Student: The target is the type VII secretion system protein EssD-like domain-containing protein, from the Terrabacteria group. The binder is a 75-residue minibinder.
Target sequence: MTGKGLKEYVGNAFDAAGKLKPDVKYKAGEHQYDYETDHLGRIEKFSADDLKLTARDDRLPHDPKTPGKESGDHAGHLAGDRFGGSPELDNLVSQSSNINLSQYKKIENEWAKALNTKPPKHVSVDVKVNYDGDSLRPSGFKVTYEIDGKITVRNLTN
Starting binder sequence: QDLSKFPEEVREVIKNLNYGKDEALYRAQSKAIYSLMDYYDEKAENAKSEAEEQRYYAILTALETALEELYIKKN

Backbone model:
Amino acid sequence: MTGKGLKEYVGNAFDAAGKLKPDVKYKAGEHQYDYETDHLGRIEKFSADDLKLTARDDRLPHDPKTPGKESGDHAGHLAGDRFGGSPELDNLVSQSSNINLSQYKKIENEWAKALNTKPPKHVSVDVKVNYDGDSLRPSGFKVTYEIDGKITVRNLTN
Amino acid sequence: QDLSKFPEEVREVIKNLNYGKDEALYRAQSKAIYSLMDYYDEKAENAKSEAEEQRYYAILTALETALEELYIKKN
Repeated sequence: MTGKGLKEYVGNAFDAAGKLKPDVKYKAGEHQYDYETDHLGRIEKFSADDLKLTARDDRLPHDPKTPGKESGDHAGHLAGDRFGGSPELDNLVSQSSNINLSQYKKIENEWAKALNTKPPKHVSVDVKVNYDGDSLRPSGFKVTYEIDGKITVRNLTN
Repeated sequence: QDLSKFPEEVREVIKNLNYGKDEALYRAQSKAIYSLMDYYDEKAENAKSEAEEQRYYAILTALETALEELYIKKN
């Protein structure tokens, strides 16, 4: 089916109302990581062929107003600030506190540890963001990453 | 949120936040909160029990809430 699975890169992920454009690919953040939106303008994929640490000394304050945010949720980075991820809604989703503070954080710690070895290990990342129906809040994350050729898959429930 | 159960340094930072549009103050306060979050992230990683871990998560959530309010008032 032509059109399905065929998404075009855009230079600006946001429309005039400040919402993510549906069915696009875009790059975001310090290292221009790759993202895709689905038909509702929800981030459905983040990927980094070559994950890198940020060159900055300071964290960037991020936008807390993520779509579908429920009471107690955090604005969670798909690419963490320490990897140069954007602080804007092009890189942020609503996460439970446990996902943000523990499950996703522990995975990011594995990436950071690998990138801080001497010599640094190569890290590639693919995060599929799952949704139930038309909810704007992710239902889960499938995190696939490769560190020096070793592939790991983590499935997280949000 | 009930801050009375949190360590003094957390309570002091949150109580003394100056909410406004000054860029330098906003960045300095955000940096102070992030430093506390880094500290409590490590404590949570090394917690000896689930109860202790949940206590650190509560502190981290309060710090996240403070960051959100700073952002909102700044913008």
How does the starting design sit?

Tutor: Keep in mind that nothing here has been measured; the structures and the binding outcomes are all computed. In the model, binder helices 2 and 3 lie along the target's loop from Arg59 to Lys69 and reach its strand at His74 and its helices around Leu101 and Lys105. On helix 2, binder Tyr26 packs on target Pro61, Tyr34 on target Arg59, and Asp38 and Asp41 form salt bridges with target Arg59 and Lys105. On helix 3, binder Tyr57 and Leu60 meet target Leu101, while Glu64, Glu68, Tyr71 and Ile72 follow the loop.

Student: The first step combines D38K, E68A and Y71T. Binder Asp38 pairs with target Arg59, Glu68 with target Lys69, and Tyr71 covers target His62, Asp63 and Pro64. What happens?

Tutor: The triple comes out far behind in the prediction, so the starting design remains the running best. The model finds no dependable pose, so the new contacts can't be read. One likely factor is Lys38, which would put a positive charge beside target Arg59, but the three shares can't be separated.

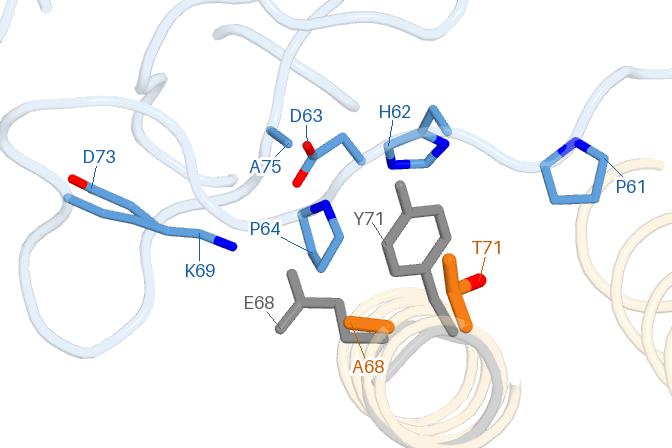
Y71T and E68A laid onto the earlier design's pose near target His62, Pro64 and Lys69, with old side chains gray, new ones orange and target residues blue. Only one of the repeated predictions is pictured each time, with dashes for its possible hydrogen bonds; the text goes by what most predictions agree on, which may be fewer bonds.

Student: Now D38P alone, at the same helix 2 position facing target Arg59?

Tutor: Predicted affinity is lower, and the substitution is dropped. Pro38 makes no lasting contact, and the salt bridge to target Arg59 is gone. Proline carries no charge to offer an arginine, which probably explains much of the loss.

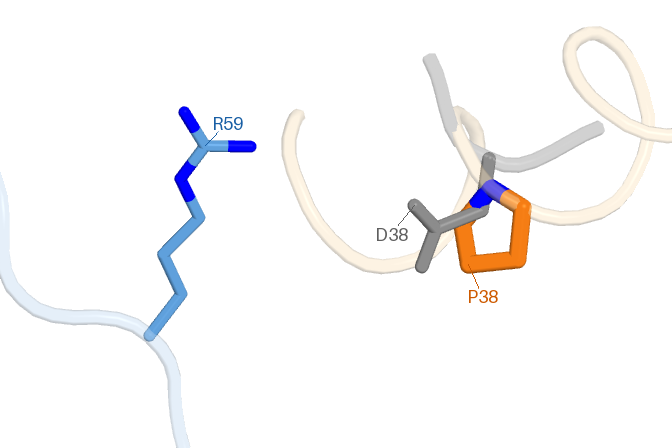
D38P beside target Arg59.

Student: And D38N, which keeps nearly the same size but removes the charge?

Tutor: It also comes out behind in the prediction, and the running best is unchanged. Asn38 only grazes target Arg59. Since the size hardly differs, the negative charge itself seems to be what matters here.

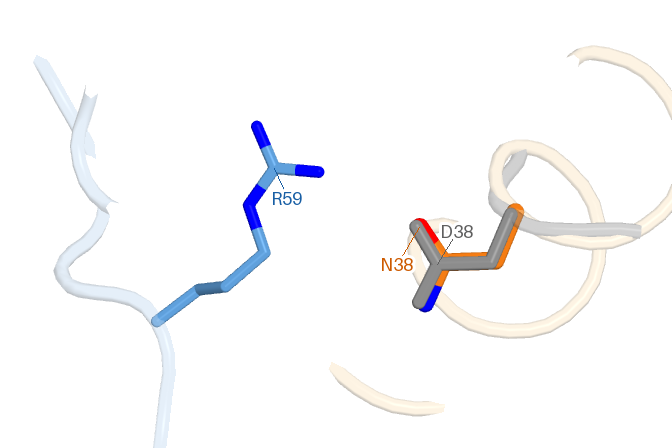
D38N beside target Arg59.

Student: This step groups Y57H, E64L and E68K, all on helix 3. Tyr57 packs on target Leu101 and Ser102, Glu64 hydrogen-bonds to target His62, and Glu68 pairs with target Lys69.

Tutor: Predicted affinity is much lower, and none of the three is kept. No trustworthy pose emerges. Lys68 would face target Lys69 with a like charge, a plausible contributor, though the group hides who did what.

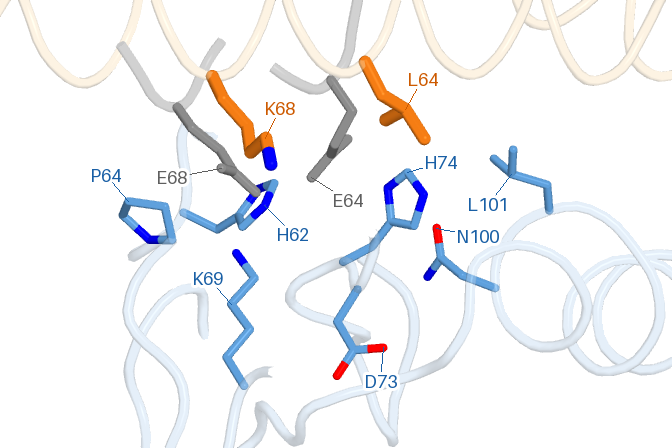
E64L and E68K near target His62, Lys69, His74 and Leu101.

Student: Next, D38N returns with E45R and Y71E. Binder Glu45 hydrogen-bonds to target Asn109 at the far end of helix 2.

Tutor: Far behind in the prediction, so the running best stands. The pose is again unreliable. D38N alone already costs something, and Glu71 would bring a negative charge near target Asp63, which may add to the trouble.

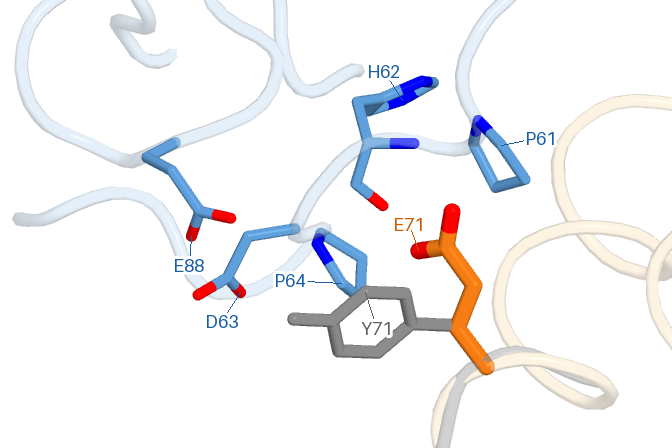
Y71E laid onto the earlier design's pose near target His62, Asp63 and Pro64.

Student: What about Y26I, D38H and E68R together? Tyr26 is the helix 2 residue on target Pro61.

Tutor: The prediction puts this set far behind, and it is discarded. With no settled pose, only the chemistry can guide us: Arg68 would likely repel target Lys69, where Glu68 attracts it.

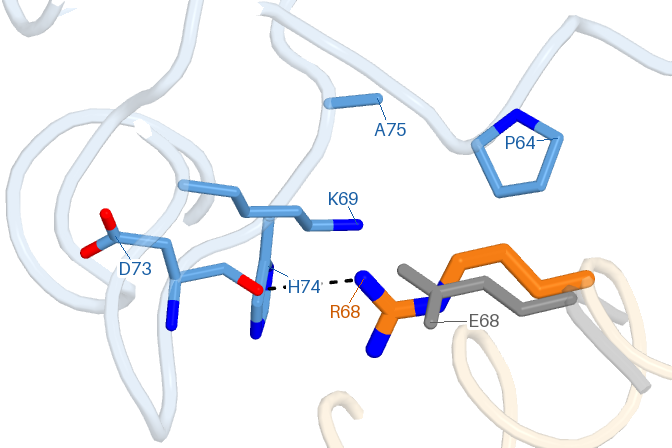
E68R near target Pro64, Lys69 and His74.

Student: Then Y26S, Y57E and E68N?

Tutor: Predicted affinity drops by a large margin, and the running best carries on. The complex can't be placed with confidence. The set gives up two aromatic rings and one useful charge, a probable reason for the fall, but no single substitution can be blamed.

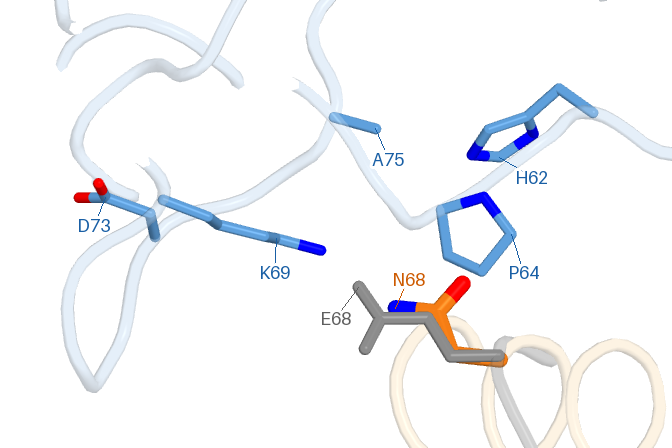
E68N near target His62, Pro64 and Lys69.

Student: Here are E45G, L60I and Y71F, the last removing only tyrosine's hydroxyl.

Tutor: This step comes out behind in the prediction and isn't adopted. Gly45 loses target Asn109, Ile60 stays on target Leu101, and Phe71 moves off target His62 to cover Asp63, Pro64 and Lys65. Binder Tyr34 gains packing on target His62, but Tyr26 leaves target Pro61. Glycine has no side chain to replace Glu45's hydrogen bond, which may be part of the cost.

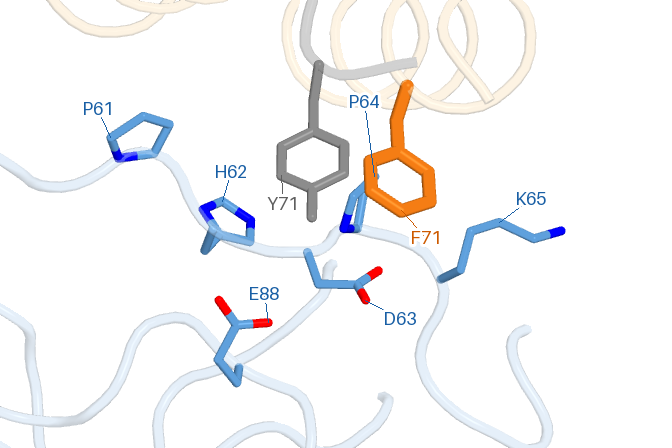
Y71F near target His62, Asp63, Pro64 and Lys65.

Student: Y34V on its own? Tyr34 packs on target Arg59 and hydrogen-bonds to target His62.

Tutor: It lands far behind in the prediction, and Tyr34 stays. The model loses its dependable pose from this one substitution. Valine has neither the ring nor the hydroxyl, so it probably can't do either of tyrosine's jobs.

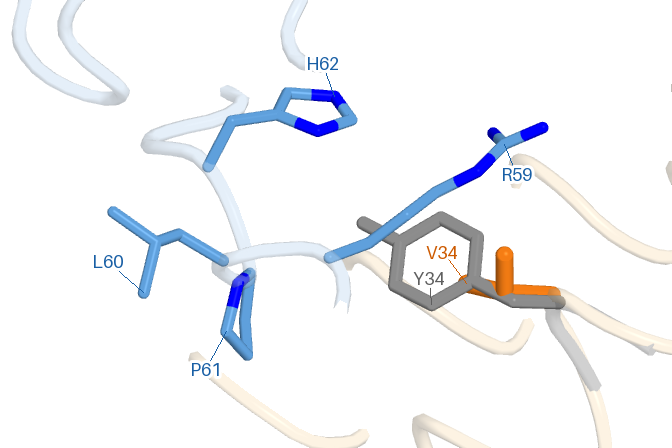
Y34V laid onto the earlier design's pose near target Arg59 and His62.

Student: Y71M alone swaps the ring for a flexible, greasy chain.

Tutor: It comes out about level in the prediction, so the running best is kept. Met71 packs on target Pro61, His62 and Pro64. Elsewhere, binder Glu68 gains target His74 and Ala75, while Tyr57 and Leu60 lose target Leu101. Those gains and losses may roughly cancel.

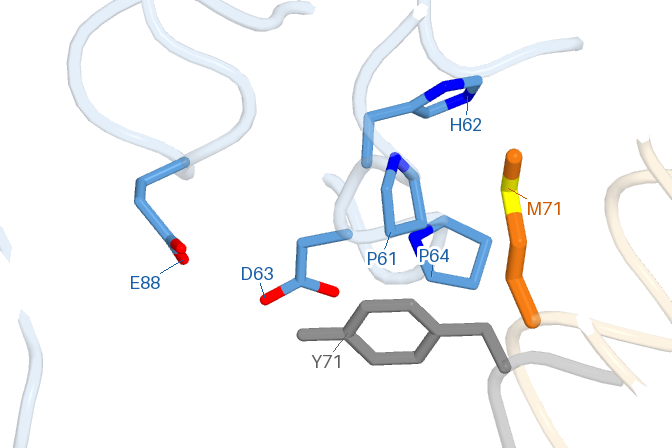
Y71M near target Pro61, His62 and Pro64.

Student: Now D38V, L60W and E64F in one step?

Tutor: Behind in the prediction, and not carried forward. Val38 touches nothing steadily, Trp60 shifts from target Leu101 to Lys105, and Phe64 packs on target His62 and His74. Binder Asp41 and Glu45 pick up packing, yet the total still falls. Losing the charge opposite target Arg59 is a likely contributor, as in the single tests at position 38.

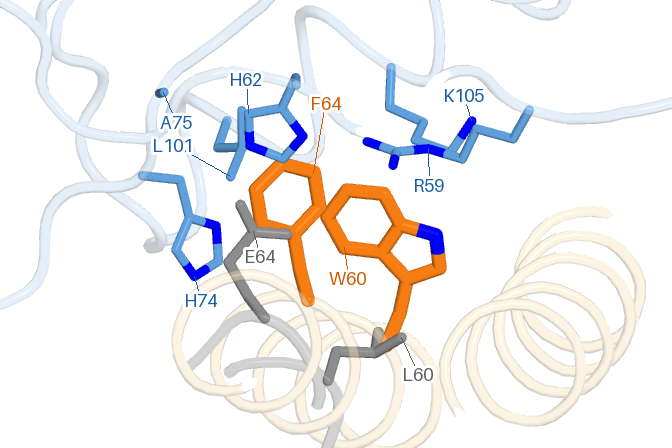
E64F and L60W near target His62, His74, Leu101 and Lys105.

Student: E64M by itself trades Glu64's hydrogen bond to target His62 for a neutral, greasy chain.

Tutor: Predicted affinity is higher, and E64M joins the running best. Met64 packs on target His62, His74 and Leu101. Binder Glu68 now hydrogen-bonds to target His62, and Thr65 to target His74, though Leu60 lets go of target Leu101. A nonpolar chain probably suits this spot because it can pack against leucine as well as the histidines.

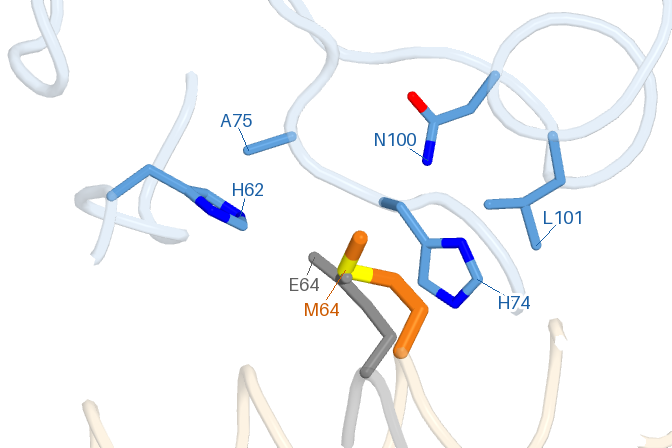
E64M near target His62, His74 and Leu101.

Student: With Met64 in place, E68D keeps the charge but shortens the side chain.

Tutor: It comes out behind in the prediction, so Glu68 remains. Asp68 still packs on target Pro64 and pairs with Lys69, but it loses target His62, His74 and the backbone of Ala75. The shorter chain likely can't serve all those partners at once.

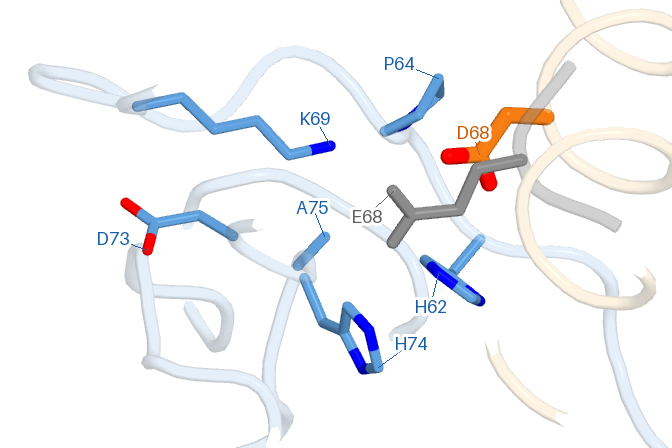
E68D near target His62, Lys69, His74 and Ala75.

Student: Y34R, Y57Q and L67F? Binder Leu67 only just reaches target His62.

Tutor: Predicted affinity is far lower, and the group is rejected. Arg34 still lies on target Arg59, Gln57 hydrogen-bonds to the backbone of target Leu101 but loses its packing, and Phe67 gains target Arg59 and His62. Arg34 against target Arg59 sets two positive charges together, a probable penalty.

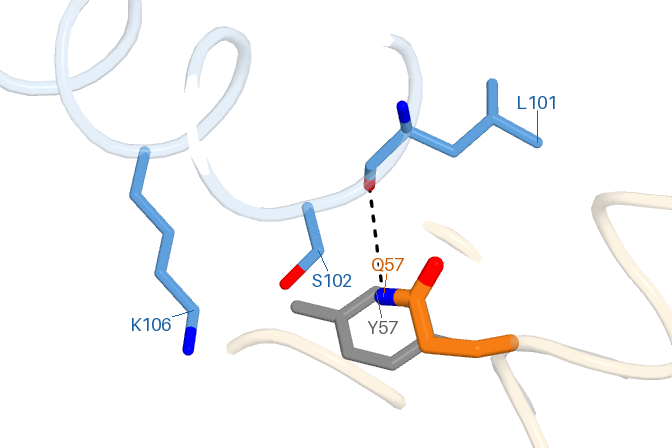
Y57Q near target Leu101, Ser102 and Lys106.

Student: How does M64Q do with L67S and Y71K?

Tutor: The trio trails in the prediction, leaving the running best as it was. Gln64 keeps only target His74, Ser67 has no steady contact, and Lys71 holds only target Pro64. More polar side chains probably pack less well here, though the shares remain unknown.

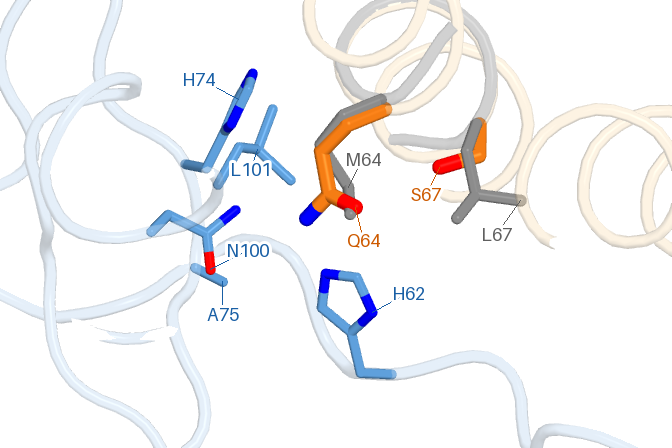
M64Q and L67S near target His62, His74 and Leu101.

Student: This step pairs E68D with K31Y and Y57L. Binder Lys31 no longer has a steady contact in the running best.

Tutor: It comes out behind in the prediction and goes no further. Tyr31 touches nothing steadily either, and Leu57 still packs on target Leu101 and Ser102. Asp68 again loses target His62, His74 and Ala75, which fits its result when tested alone.

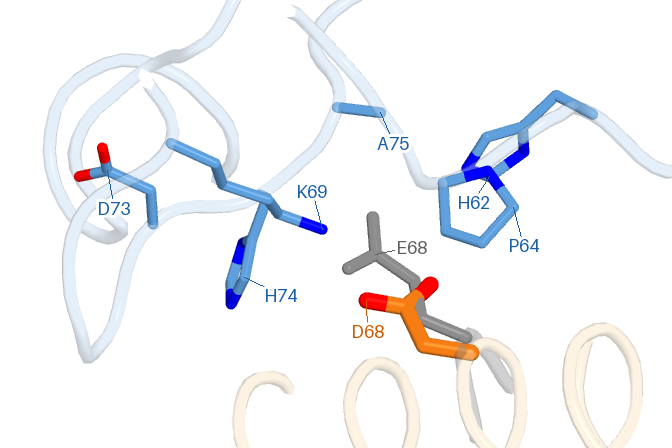
E68D, in the step with K31Y and Y57L, near target His62, Lys69 and His74.

Student: S30V, T65D and I72L? Ser30 has no steady contact, Thr65 hydrogen-bonds to target His74, and Ile72 packs on target Pro64.

Tutor: The set comes out ahead in the prediction, and all three are carried forward. Val30 now packs on target Pro61, Asp65 keeps the bond to His74, and Leu72 covers both Pro64 and Lys65. Extra nonpolar contact may help, but the step can't say which substitution matters most.

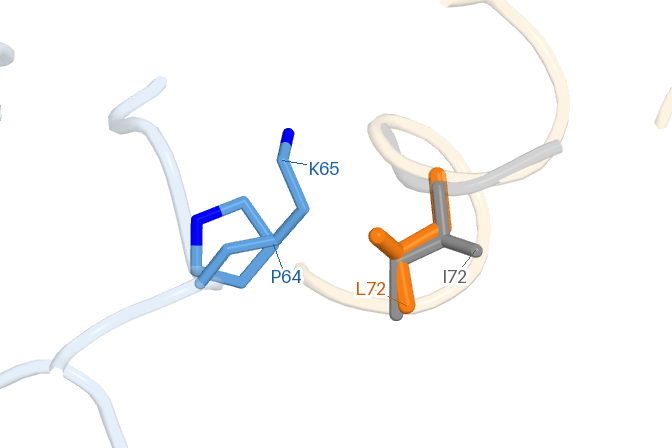
I72L near target Pro64 and Lys65.

Student: E53K, L60F and E68D, with binder Glu53 starting in a salt bridge to target Lys106?

Tutor: Far behind in the prediction, so the running best holds. Lys53 loses target Lys106, Phe60 packs on target Leu101, and Asp68 keeps only target Pro64. Binder Met64 also leaves target His62. Lysine facing lysine is a likely part of the damage, alongside the shortened Glu68.

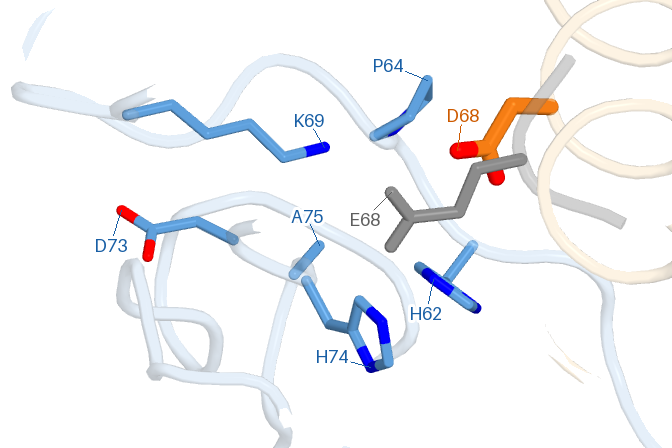
E68D, in the step with E53K and L60F, near target His62, Pro64 and Lys69.

Student: And I14L, E69K and Y71W? Binder Ile14 and Glu69 have no steady target contact.

Tutor: Predicted affinity is higher, and this trio becomes the running best. Leu14 and Lys69 still touch nothing steadily. Trp71 keeps target Pro61, His62, Asp63 and Pro64, adds Lys65, and hydrogen-bonds to the backbone of His62. Its larger aromatic surface may explain the gain, but Y71W was never tested alone.

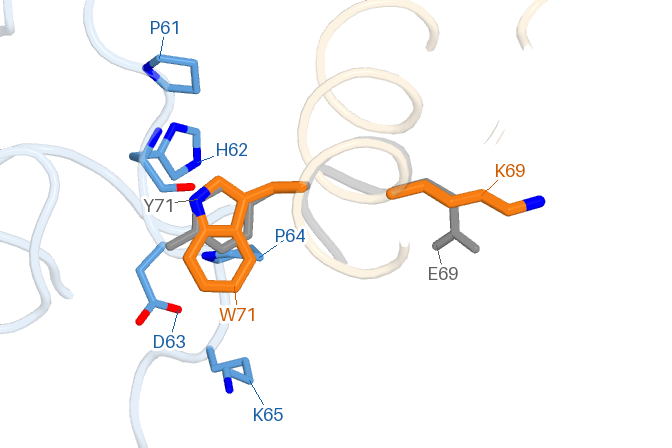
Y71W and E69K near target His62, Asp63, Pro64 and Lys65.

Student: So which design is the overall best?

Tutor: That one, carrying I14L, S30V, E64M, T65D, E69K, Y71W and I72L. It comes out far ahead of the starting design in the prediction.
Final binder sequence: QDLSKFPEEVREVLKNLNYGKDEALYRAQVKAIYSLMDYYDEKAENAKSEAEEQRYYAILTALMDALEKLWLKKN

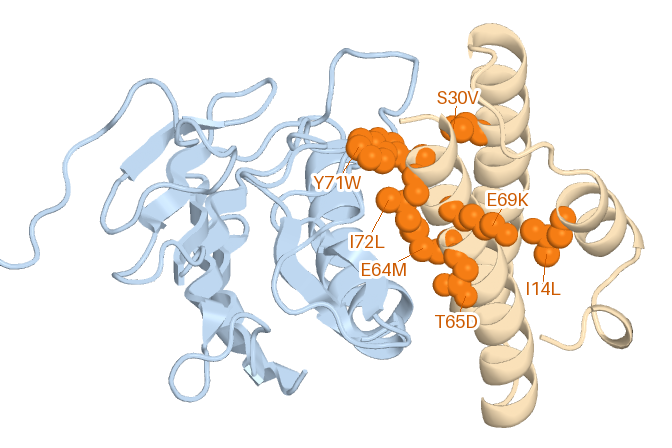
The whole final complex, with the target pale blue, the binder pale orange and the side chains that differ from the start as orange spheres.

Student: What does this target want from a binder?

Tutor: The predictions favor acids facing its positive patches. Binder position 38 should stay aspartate opposite target Arg59: proline and asparagine each cost affinity alone, and lysine, histidine and valine appear only in groups that fell. Position 68 wants glutamate, long enough to reach target His62, His74, Ala75 and Lys69 together; even aspartate falls short. Asp41 and Glu53 pair with target Lys105 and Lys106; the one group that reversed the charge at 53 did badly, while 41 was never varied.

The loop from target Pro61 to Lys65 favors broad, mostly nonpolar cover. Position 71 seems to suit a large aromatic, with tryptophan in the best design, although methionine matched tyrosine and phenylalanine sat in a losing group. Tyr34 looks essential, since valine alone was very costly. Methionine beats glutamate at 64, between target His62 and His74. Tyr26 and Tyr57 are best left alone, but their changes came only in groups. Val30, Asp65 and Leu72 arrived together, so their separate worth is open.

What to avoid, then, is positive charge facing target Arg59, Lys69 or Lys106, a shortened side chain at 68, and the loss of the ring at 34.